# Reading an antibody interface with ClpS

Our starting design is an antibody Fv modelled against the Clp protease adaptor ClpS from a Lentimicrobiaceae bacterium.

Target sequence: MGTKEKTSVTPEVVEKEADLKNLILYNDDYNTFDFIIDSLVEVCGHDHNQAENCAIIAHHKGKCHIKKGNMDVIRPIYVEMTNRQITVEIV

Starting design: VH: QVQLVESGGGLVQPGGSLRLSCAASGFKVKDYEMSWVRQAPGKGLEWVSAISGILGNTYYADSVKGRFTISRDNSKNTLYLQMNSLRAEDTAVYYCARLGVVVSEDDGSAVWGQGTLVTVSS VL: QSALTQPASVSGSPGQSITISCTGTSSDVERLGPFSWYQQHPGKAPKLMIYGVSDRASGVSNRFSGSKSGNTASLTISGLQAGDEADYYCSSQERSSSRTVFGTGTKVEIK

Predicted complex (target, then binder):
Amino acid sequence: MGTKEKTSVTPEVVEKEADLKNLILYNDDYNTFDFIIDSLVEVCGHDHNQAENCAIIAHHKGKCHIKKGNMDVIRPIYVEMTNRQITVEIV
Amino acid sequence: QVQLVESGGGLVQPGGSLRLSCAASGFKVKDYEMSWVRQAPGKGLEWVSAISGILGNTYYADSVKGRFTISRDNSKNTLYLQMNSLRAEDTAVYYCARLGVVVSEDDGSAVWGQGTLVTVSS
Amino acid sequence: QSALTQPASVSGSPGQSITISCTGTSSDVERLGPFSWYQQHPGKAPKLMIYGVSDRASGVSNRFSGSKSGNTASLTISGLQAGDEADYYCSSQERSSSRTVFGTGTKVEIK
């Protein structure tokens, strides 16, 4: 049983957990690993190791969580990844 | 409601310049790929230019590259097309469009304005 | 940039089915993403009918269906009606960019 300390916030509002969305990457059969990794870095803001790990997880487990945030953060990322023909879902 | 409204079309001489505007409502242009598509009288649709959402990368058809510049002002939620060195073959109705996939309620929807006519003639 | 090739016109009788083809080059299979179809009546902006090869846009009748085989996408209109007379354009986008390609356009005529 653990207690988490809630961090004080500045005047900018901290997003409530119920308002946060998750972006999930799904495996596909036509994009290369390199293209997926480059897209995760460029669009989602991953470093290379994080992107490589996500691509491997999606390949082996079928899907991987790649970003969490409010819709203002998730929407433009979802649109760009989908325009690149990369299969993603907002949950 | 989701809407796009073009303005700035008109009659211009060859070699002249014109700036088209596209006011968006009901969504944020910064979140989406936005495009200009033109249609000469009695002709088909021709893609002209686009700007990506998150990265702001710009793309141009070969026929306009170097003469046209797409831009946006996210604070005004407005897309622009600066057209320089205009030629007779640029005469067309210019549409502003959101052609890509949308999120949630508008999944699979494309949004087009009603178009603004540009006539390049002596 | 290149255009996707469509027949200039296709005609059919009321109640019949017609199919409009949209053909790219063999290299377009790798270069382009899923196909969309637009309907345009005279003096109007285009209206999205089909996206993702076969998905109908919101409010579009199930009389409209899309499919793809190789470098050719197809739009089929069943139960042809007078309101279906319009120009139809296929469209796709280059992978990894915002470059869009439109087809040459097809006029659908009801005889």

Every structure and every effect on binding described here comes from computation, not from experiment. H: and L: mark the antibody's heavy and light chains, target residues have no prefix, and numbering runs sequentially along each chain.

The heavy chain sits mostly on a helical surface. In CDR-H1, H:K28 pairs with D72, H:D31 pairs with R75, and H:Y32 lies against R75 and V79. CDR-H2 puts H:I54 on E80 and H:L55 on E42, while CDR-H3 sets H:V101 on T82 and H:V103 on R75 and Y78. In the light chain, L:P34 meets Q85, L:R95 meets Y30 and Q85, and L:S96 meets F35.

Each candidate is built on, and compared with, the best design so far, which we call the reference.

## H:Y32K and H:E33L

H:Y32 rests on R75 and V79, and its neighbor H:E33 grazes V79 and N83. Would lysine and leucine here be predicted to mature affinity?

No, predicted affinity erodes sharply, and the candidate cannot be placed on the target with confidence. Trading an aromatic ring for a positive charge beside R75 is a plausible cause, but we cannot separate it from the loss of the glutamate.

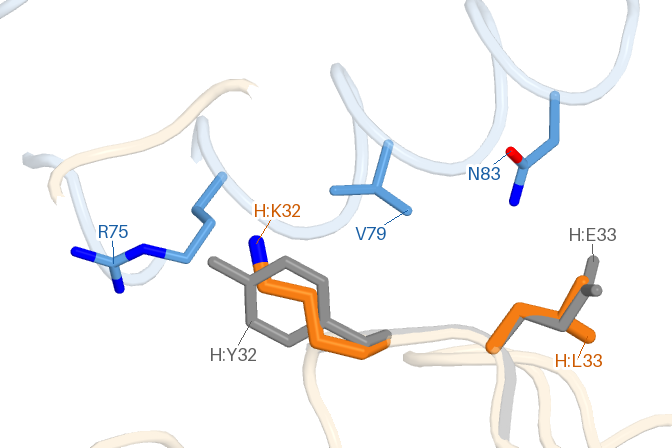
H:Y32K and H:E33L are laid onto the earlier pose near R75, V79 and N83, with old side chains gray, new ones orange and target residues blue. The close-ups each come from a single predicted structure, whose polar contacts are dashed; the text counts only contacts that most of the models share.

## H:L55G

H:L55 leans on E42, and glycine removes its side chain altogether. Is this predicted to improve on the reference?

Yes, it is an improvement, and H:L55G is carried forward. The glycine makes no lasting contact, but H:I54 now reaches V43 and H:E33 settles against N83. The long leucine may have kept the loop from seating well, so a residue that touches the target is not necessarily helping.

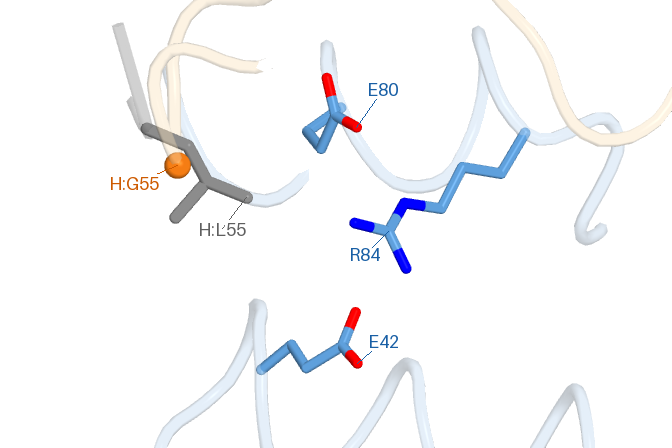
H:L55G is shown with E42, E80 and R84.

## L:Q93K and L:S98Q

In CDR-L3, L:Q93 brushes N83 and Q85, while L:S98 has no stable contact. Is predicted binding gained or reduced with lysine and glutamine in their places?

It is gained, and both mutations join the reference. L:K93 brushes the same residues as before, L:Q98 just reaches N83, R84 and Q85, and H:E33 no longer packs against N83. Longer polar side chains may suit this polar helix end, but such light contacts explain little, and neither mutation can take the credit alone.

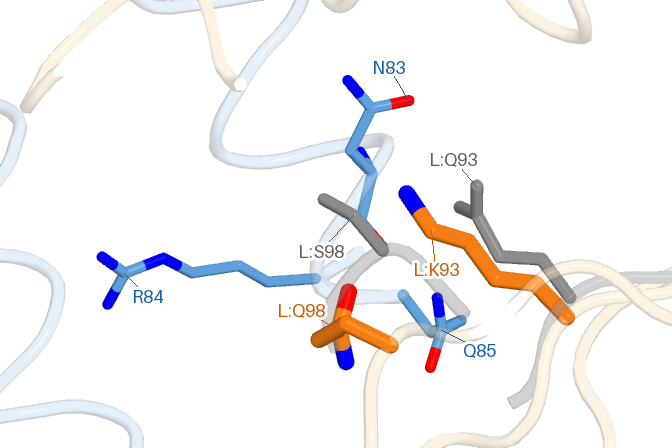
L:Q93K and L:S98Q are shown with N83, R84 and Q85.

## H:I54L

H:I54 now nestles among V43, P76, I77 and E80. Would its isomer leucine count as an affinity-maturing change?

No, modelled affinity falls steeply. Leucine keeps V43 and I77 but loses its packing on P76 and E80. Isoleucine branches next to the backbone and leucine one carbon farther out, so this patch seems to read shape as well as hydrophobicity.

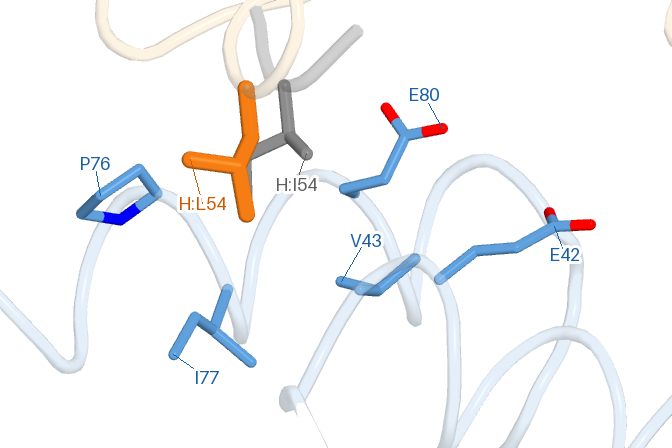
H:I54L is shown with V43, P76, I77 and E80.

## H:I54H

Histidine puts a polar ring where isoleucine meets V43, P76, I77 and E80. Should we expect an improvement on the reference?

No, the prediction is a large step backward, with no reliable binding arrangement. A flat ring that needs hydrogen-bond partners is probably a poor match for this mostly nonpolar patch.

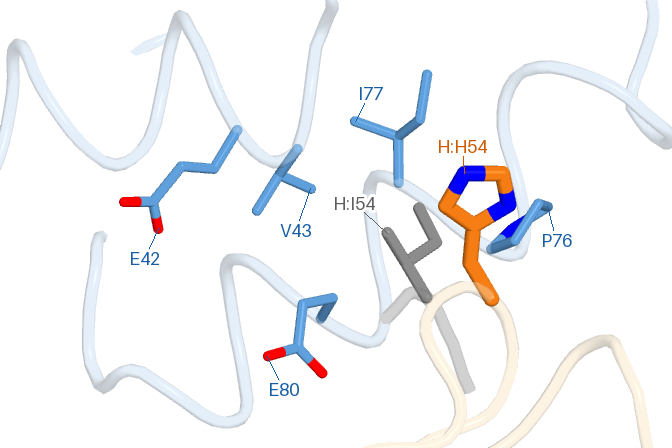
H:I54H is laid onto the earlier pose beside V43, P76, I77 and E80.

## H:E33D and L:E94L

Both glutamates touch the target only lightly, H:E33 at V79 and N83, and L:E94 at Q85. Is binding gained or reduced when the first is shortened and the second made nonpolar?

It is greatly reduced in the prediction. H:D33 keeps the same faint contacts, and L:L94 has no stable partner. Elsewhere, H:E105 meets M71 and L:P34 meets Q85, but H:I54 slips off V43. The glutamates may help position the loops, though we cannot tell which mutation does the damage.

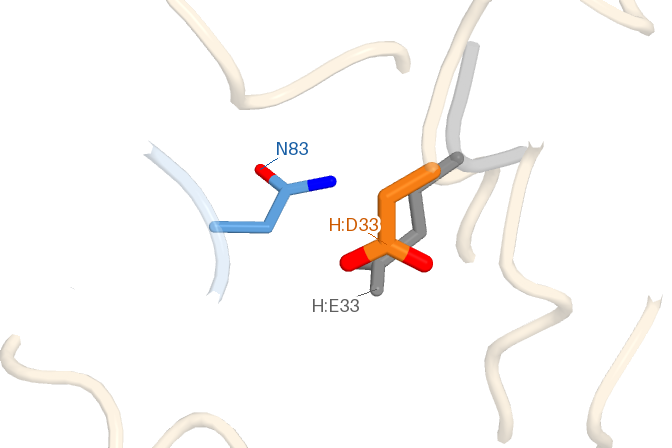
H:E33D is shown with N83.

## L:S96Y

L:S96 touched F35 at the start but has no steady partner in the current reference. Would tyrosine be expected to mature affinity?

Yes, computed affinity rises, and L:S96Y enters the reference. The tyrosine packs against F35 and hydrogen-bonds to the backbone of Y30 and T32, while L:Q98 settles onto R84. Tyrosine probably suits this spot because it spans a gap that serine cannot, offering a ring to the phenylalanine and a hydroxyl to the neighboring loop.

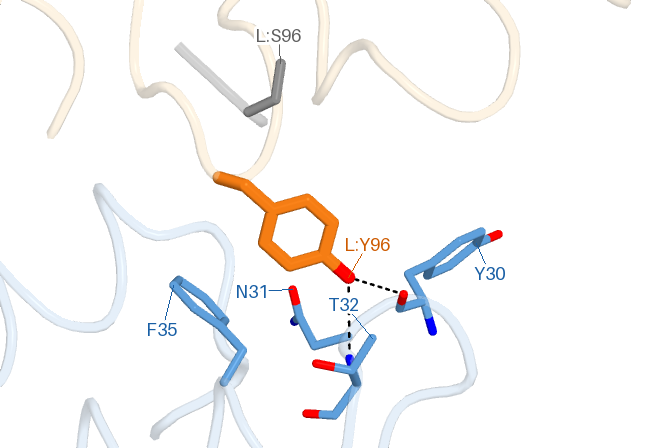
L:S96Y is shown with Y30, N31, T32 and F35.

## H:S104D

H:S104, in CDR-H3, makes no lasting contact with the target. Is aspartate predicted to be an improvement?

No, the two are roughly equal, and the reference keeps its serine. The aspartate only grazes R75. Opposite charges that meet so loosely may gain little over their interactions with water.

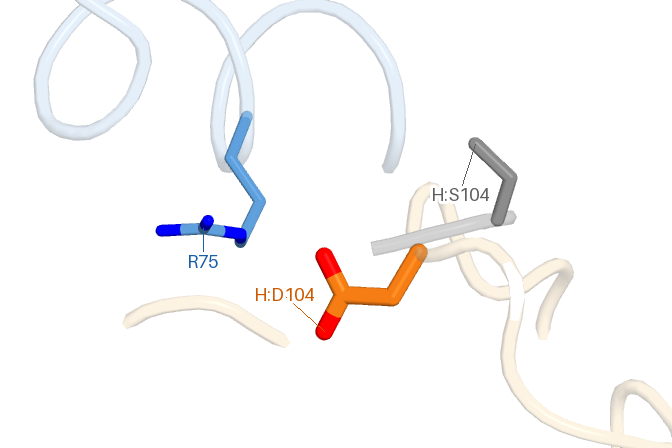
H:S104D is shown with R75.

## H:I54L alongside L:Y96

The reference now includes L:Y96, and H:I54 still contacts V43, P76, I77 and E80. In this setting, is binding gained or reduced with leucine?

Predicted binding is reduced, though less severely than before. Leucine holds P76 this time, along with V43 and I77, but again fails to pack on E80. That missing contact may be part of its cost.

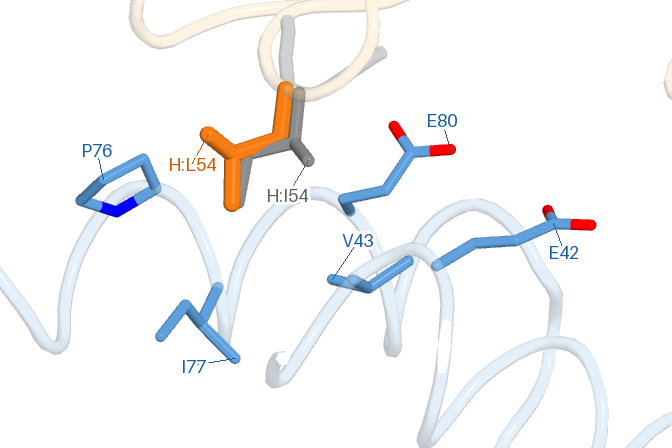
H:I54L is shown with V43, P76, I77 and E80.

## H:I54W

Tryptophan offers far more surface than the isoleucine lying against V43, P76, I77 and E80. Would it be an affinity-maturing change?

No, predicted affinity drops heavily, and the model finds no convincing pose. The double ring is probably too bulky. Together with histidine, it suggests that this site wants a compact aliphatic group.

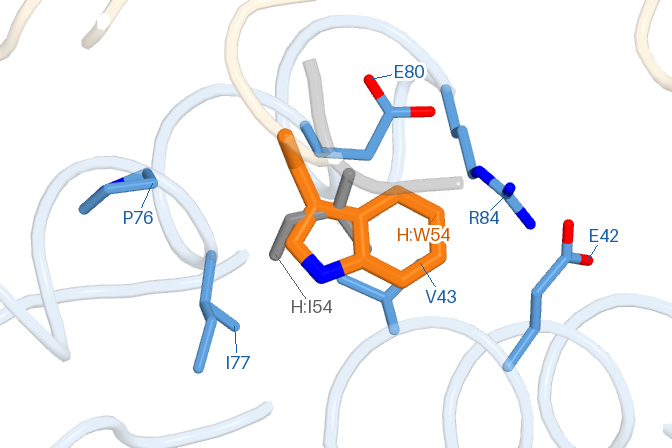
H:I54W is shown with V43, P76, I77, E80 and R84.

## H:I54L and H:G55V

Now leucine replaces the isoleucine on V43, P76, I77 and E80, and valine replaces H:G55, which only skims E42. Is the pair predicted to improve on the reference?

No, it comes out about level and is not adopted. H:L54 packs on V43, P76 and I77, and H:V55 on E42, V43 and E80. Both hydrogen-bond to E80 through their backbones. H:S52 also packs against and bonds to E80, and L:K93 gains a backbone hydrogen bond to Q85. Since leucine alone is costly, valine appears to compensate, perhaps by restoring the loop's hold on E80.

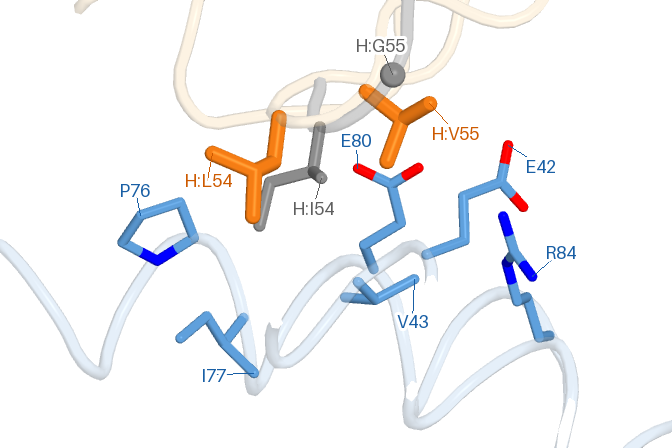
H:I54L and H:G55V are shown with E42, V43, P76, I77 and E80.

## H:N57K

H:N57, in CDR-H2, hydrogen-bonds to E42. Is binding gained or reduced with a lysine facing that acid?

Neither, as predicted binding is essentially unchanged, and the asparagine stays. Lysine forms a salt bridge with E42 but also comes close to the positive R84. The attraction and repulsion may cancel.

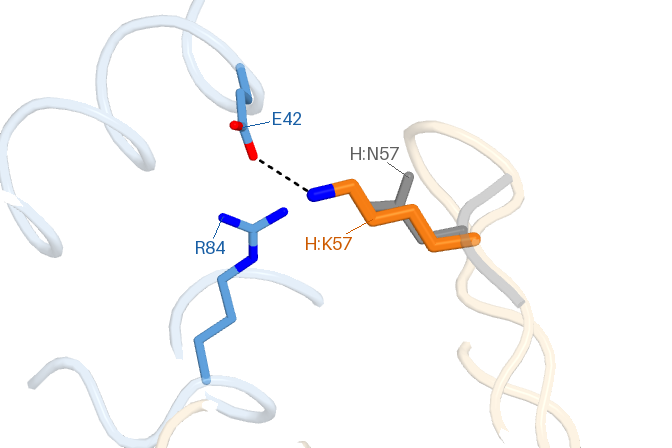
H:N57K is shown with E42 and R84.

## H:K28T and H:I54L

H:K28 no longer holds its early partner D72, while H:I54 sits on V43, P76, I77 and E80. Would threonine and leucine together be expected to mature affinity?

No, the model shows a severe loss. H:T28 finds no steady partner, and leucine again gives up the packing on E80. The drop exceeds that for leucine alone on this reference, which hints that H:K28 contributes something, although its contacts do not show what.

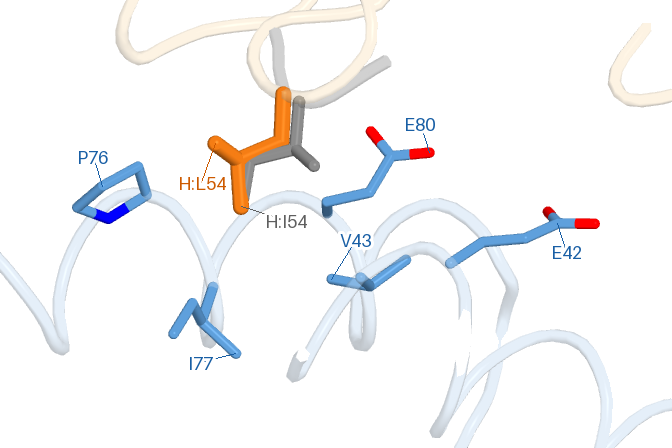
H:I54L is shown with V43, P76, I77 and E80.

## H:I54L and H:S104D

This candidate changes the same isoleucine, on V43, P76, I77 and E80, along with the unengaged H:S104. Is the combination predicted to be an improvement?

No, it is a step backward. Leucine packs on V43, P76 and I77 without E80, and the aspartate makes no stable contact. The outcome resembles leucine alone, consistent with H:S104D being neutral.

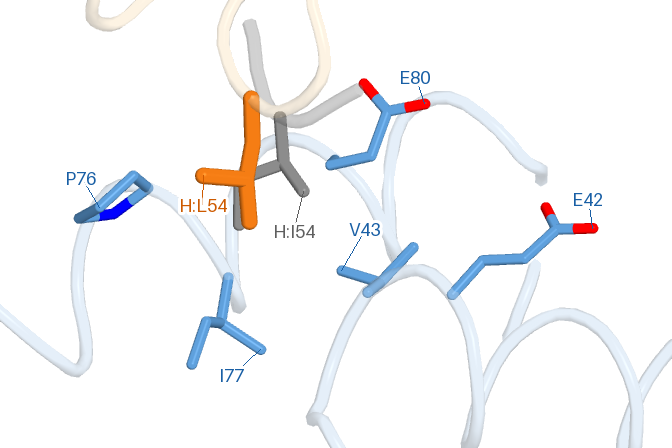
H:I54L is shown with V43, P76, I77 and E80.

## H:G55V

Here valine replaces the glycine skimming E42, with H:I54 left in place. Is binding gained or reduced?

Neither, since the computed result is about the same, and glycine remains. Valine packs on E42, V43 and E80. The backbones of H:V55 and H:I54 hydrogen-bond to E80, as does H:S52, and L:K93 adds a backbone bond to Q85. However, H:I54 loses V43, so the new contacts may only make up for a displaced one.

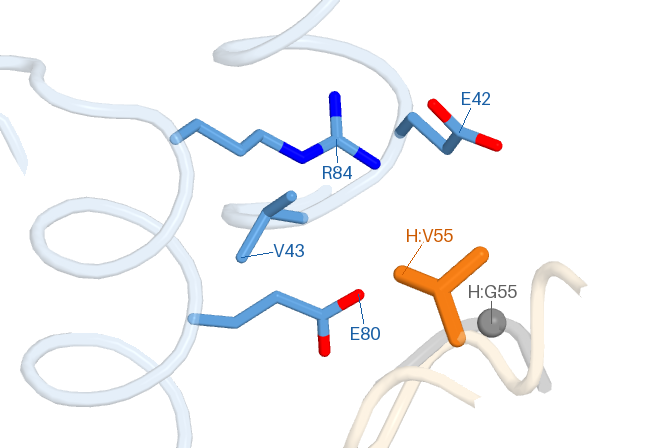
H:G55V is shown with E42, V43, E80 and R84.

## L:R31N

L:R31, in CDR-L1, has no lasting contact with ClpS. Would asparagine be considered affinity-maturing?

No, predicted affinity stays flat, and the reference stands. Asparagine does not engage the target either, which probably explains why losing the charge matters so little.

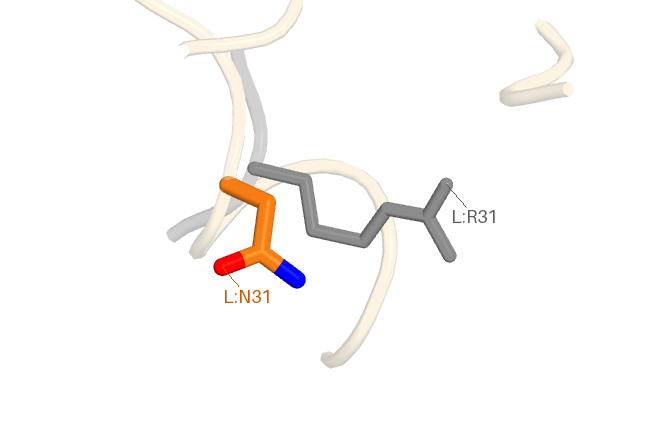
L:R31N is shown with no target residue near enough to draw.

## What ClpS asks of a binder

The best design carries H:L55G, L:Q93K, L:S96Y and L:S98Q. It is predicted to bind far better than the starting design, and its modelled interface is confident.

Its sequence: VH: QVQLVESGGGLVQPGGSLRLSCAASGFKVKDYEMSWVRQAPGKGLEWVSAISGIGGNTYYADSVKGRFTISRDNSKNTLYLQMNSLRAEDTAVYYCARLGVVVSEDDGSAVWGQGTLVTVSS VL: QSALTQPASVSGSPGQSITISCTGTSSDVERLGPFSWYQQHPGKAPKLMIYGVSDRASGVSNRFSGSKSGNTASLTISGLQAGDEADYYCSSKERYSQRTVFGTGTKVEIK

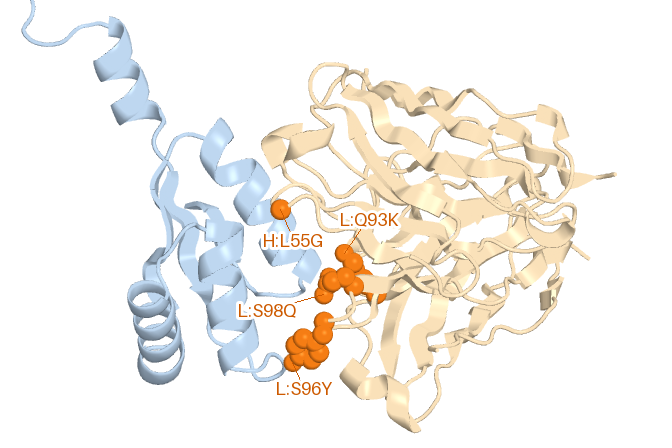
The whole final complex is shown with the target pale blue, the binder pale orange and the changed side chains as orange spheres.

The predictions favor a compact, branched hydrophobic residue at H:54, with isoleucine the best fit tried against V43, P76, I77 and E80. Next door at H:55, they favor glycine or valine over leucine. At L:96 they favor tyrosine, which joins packing on F35 with hydrogen bonds to the backbone of Y30 and T32. The long polar pair L:K93 and L:Q98 is favored as a unit, bonding to the N83 backbone and resting on R84, respectively.

Around these positions, the model keeps H:Y32 on R75 and V79, H:D31 on P76, H:V101 on T82, and H:V103 on M71 and Y78. H:E105 also meets M71, H:D106 pairs with R75, H:N57 bonds to E42, and L:E30 and L:R95 lie against Y30. Most of these were never varied, so their individual worth is unknown.

The predictions disfavor rings at H:54, and leucine there unless valine follows it. They also warn against the paired changes H:Y32K with H:E33L, and H:E33D with L:E94L. Adding charge at H:57 or H:104, or removing it at L:31, brings no predicted gain. On this surface, they reward a close fit in shape more than added charge or extra contacts alone.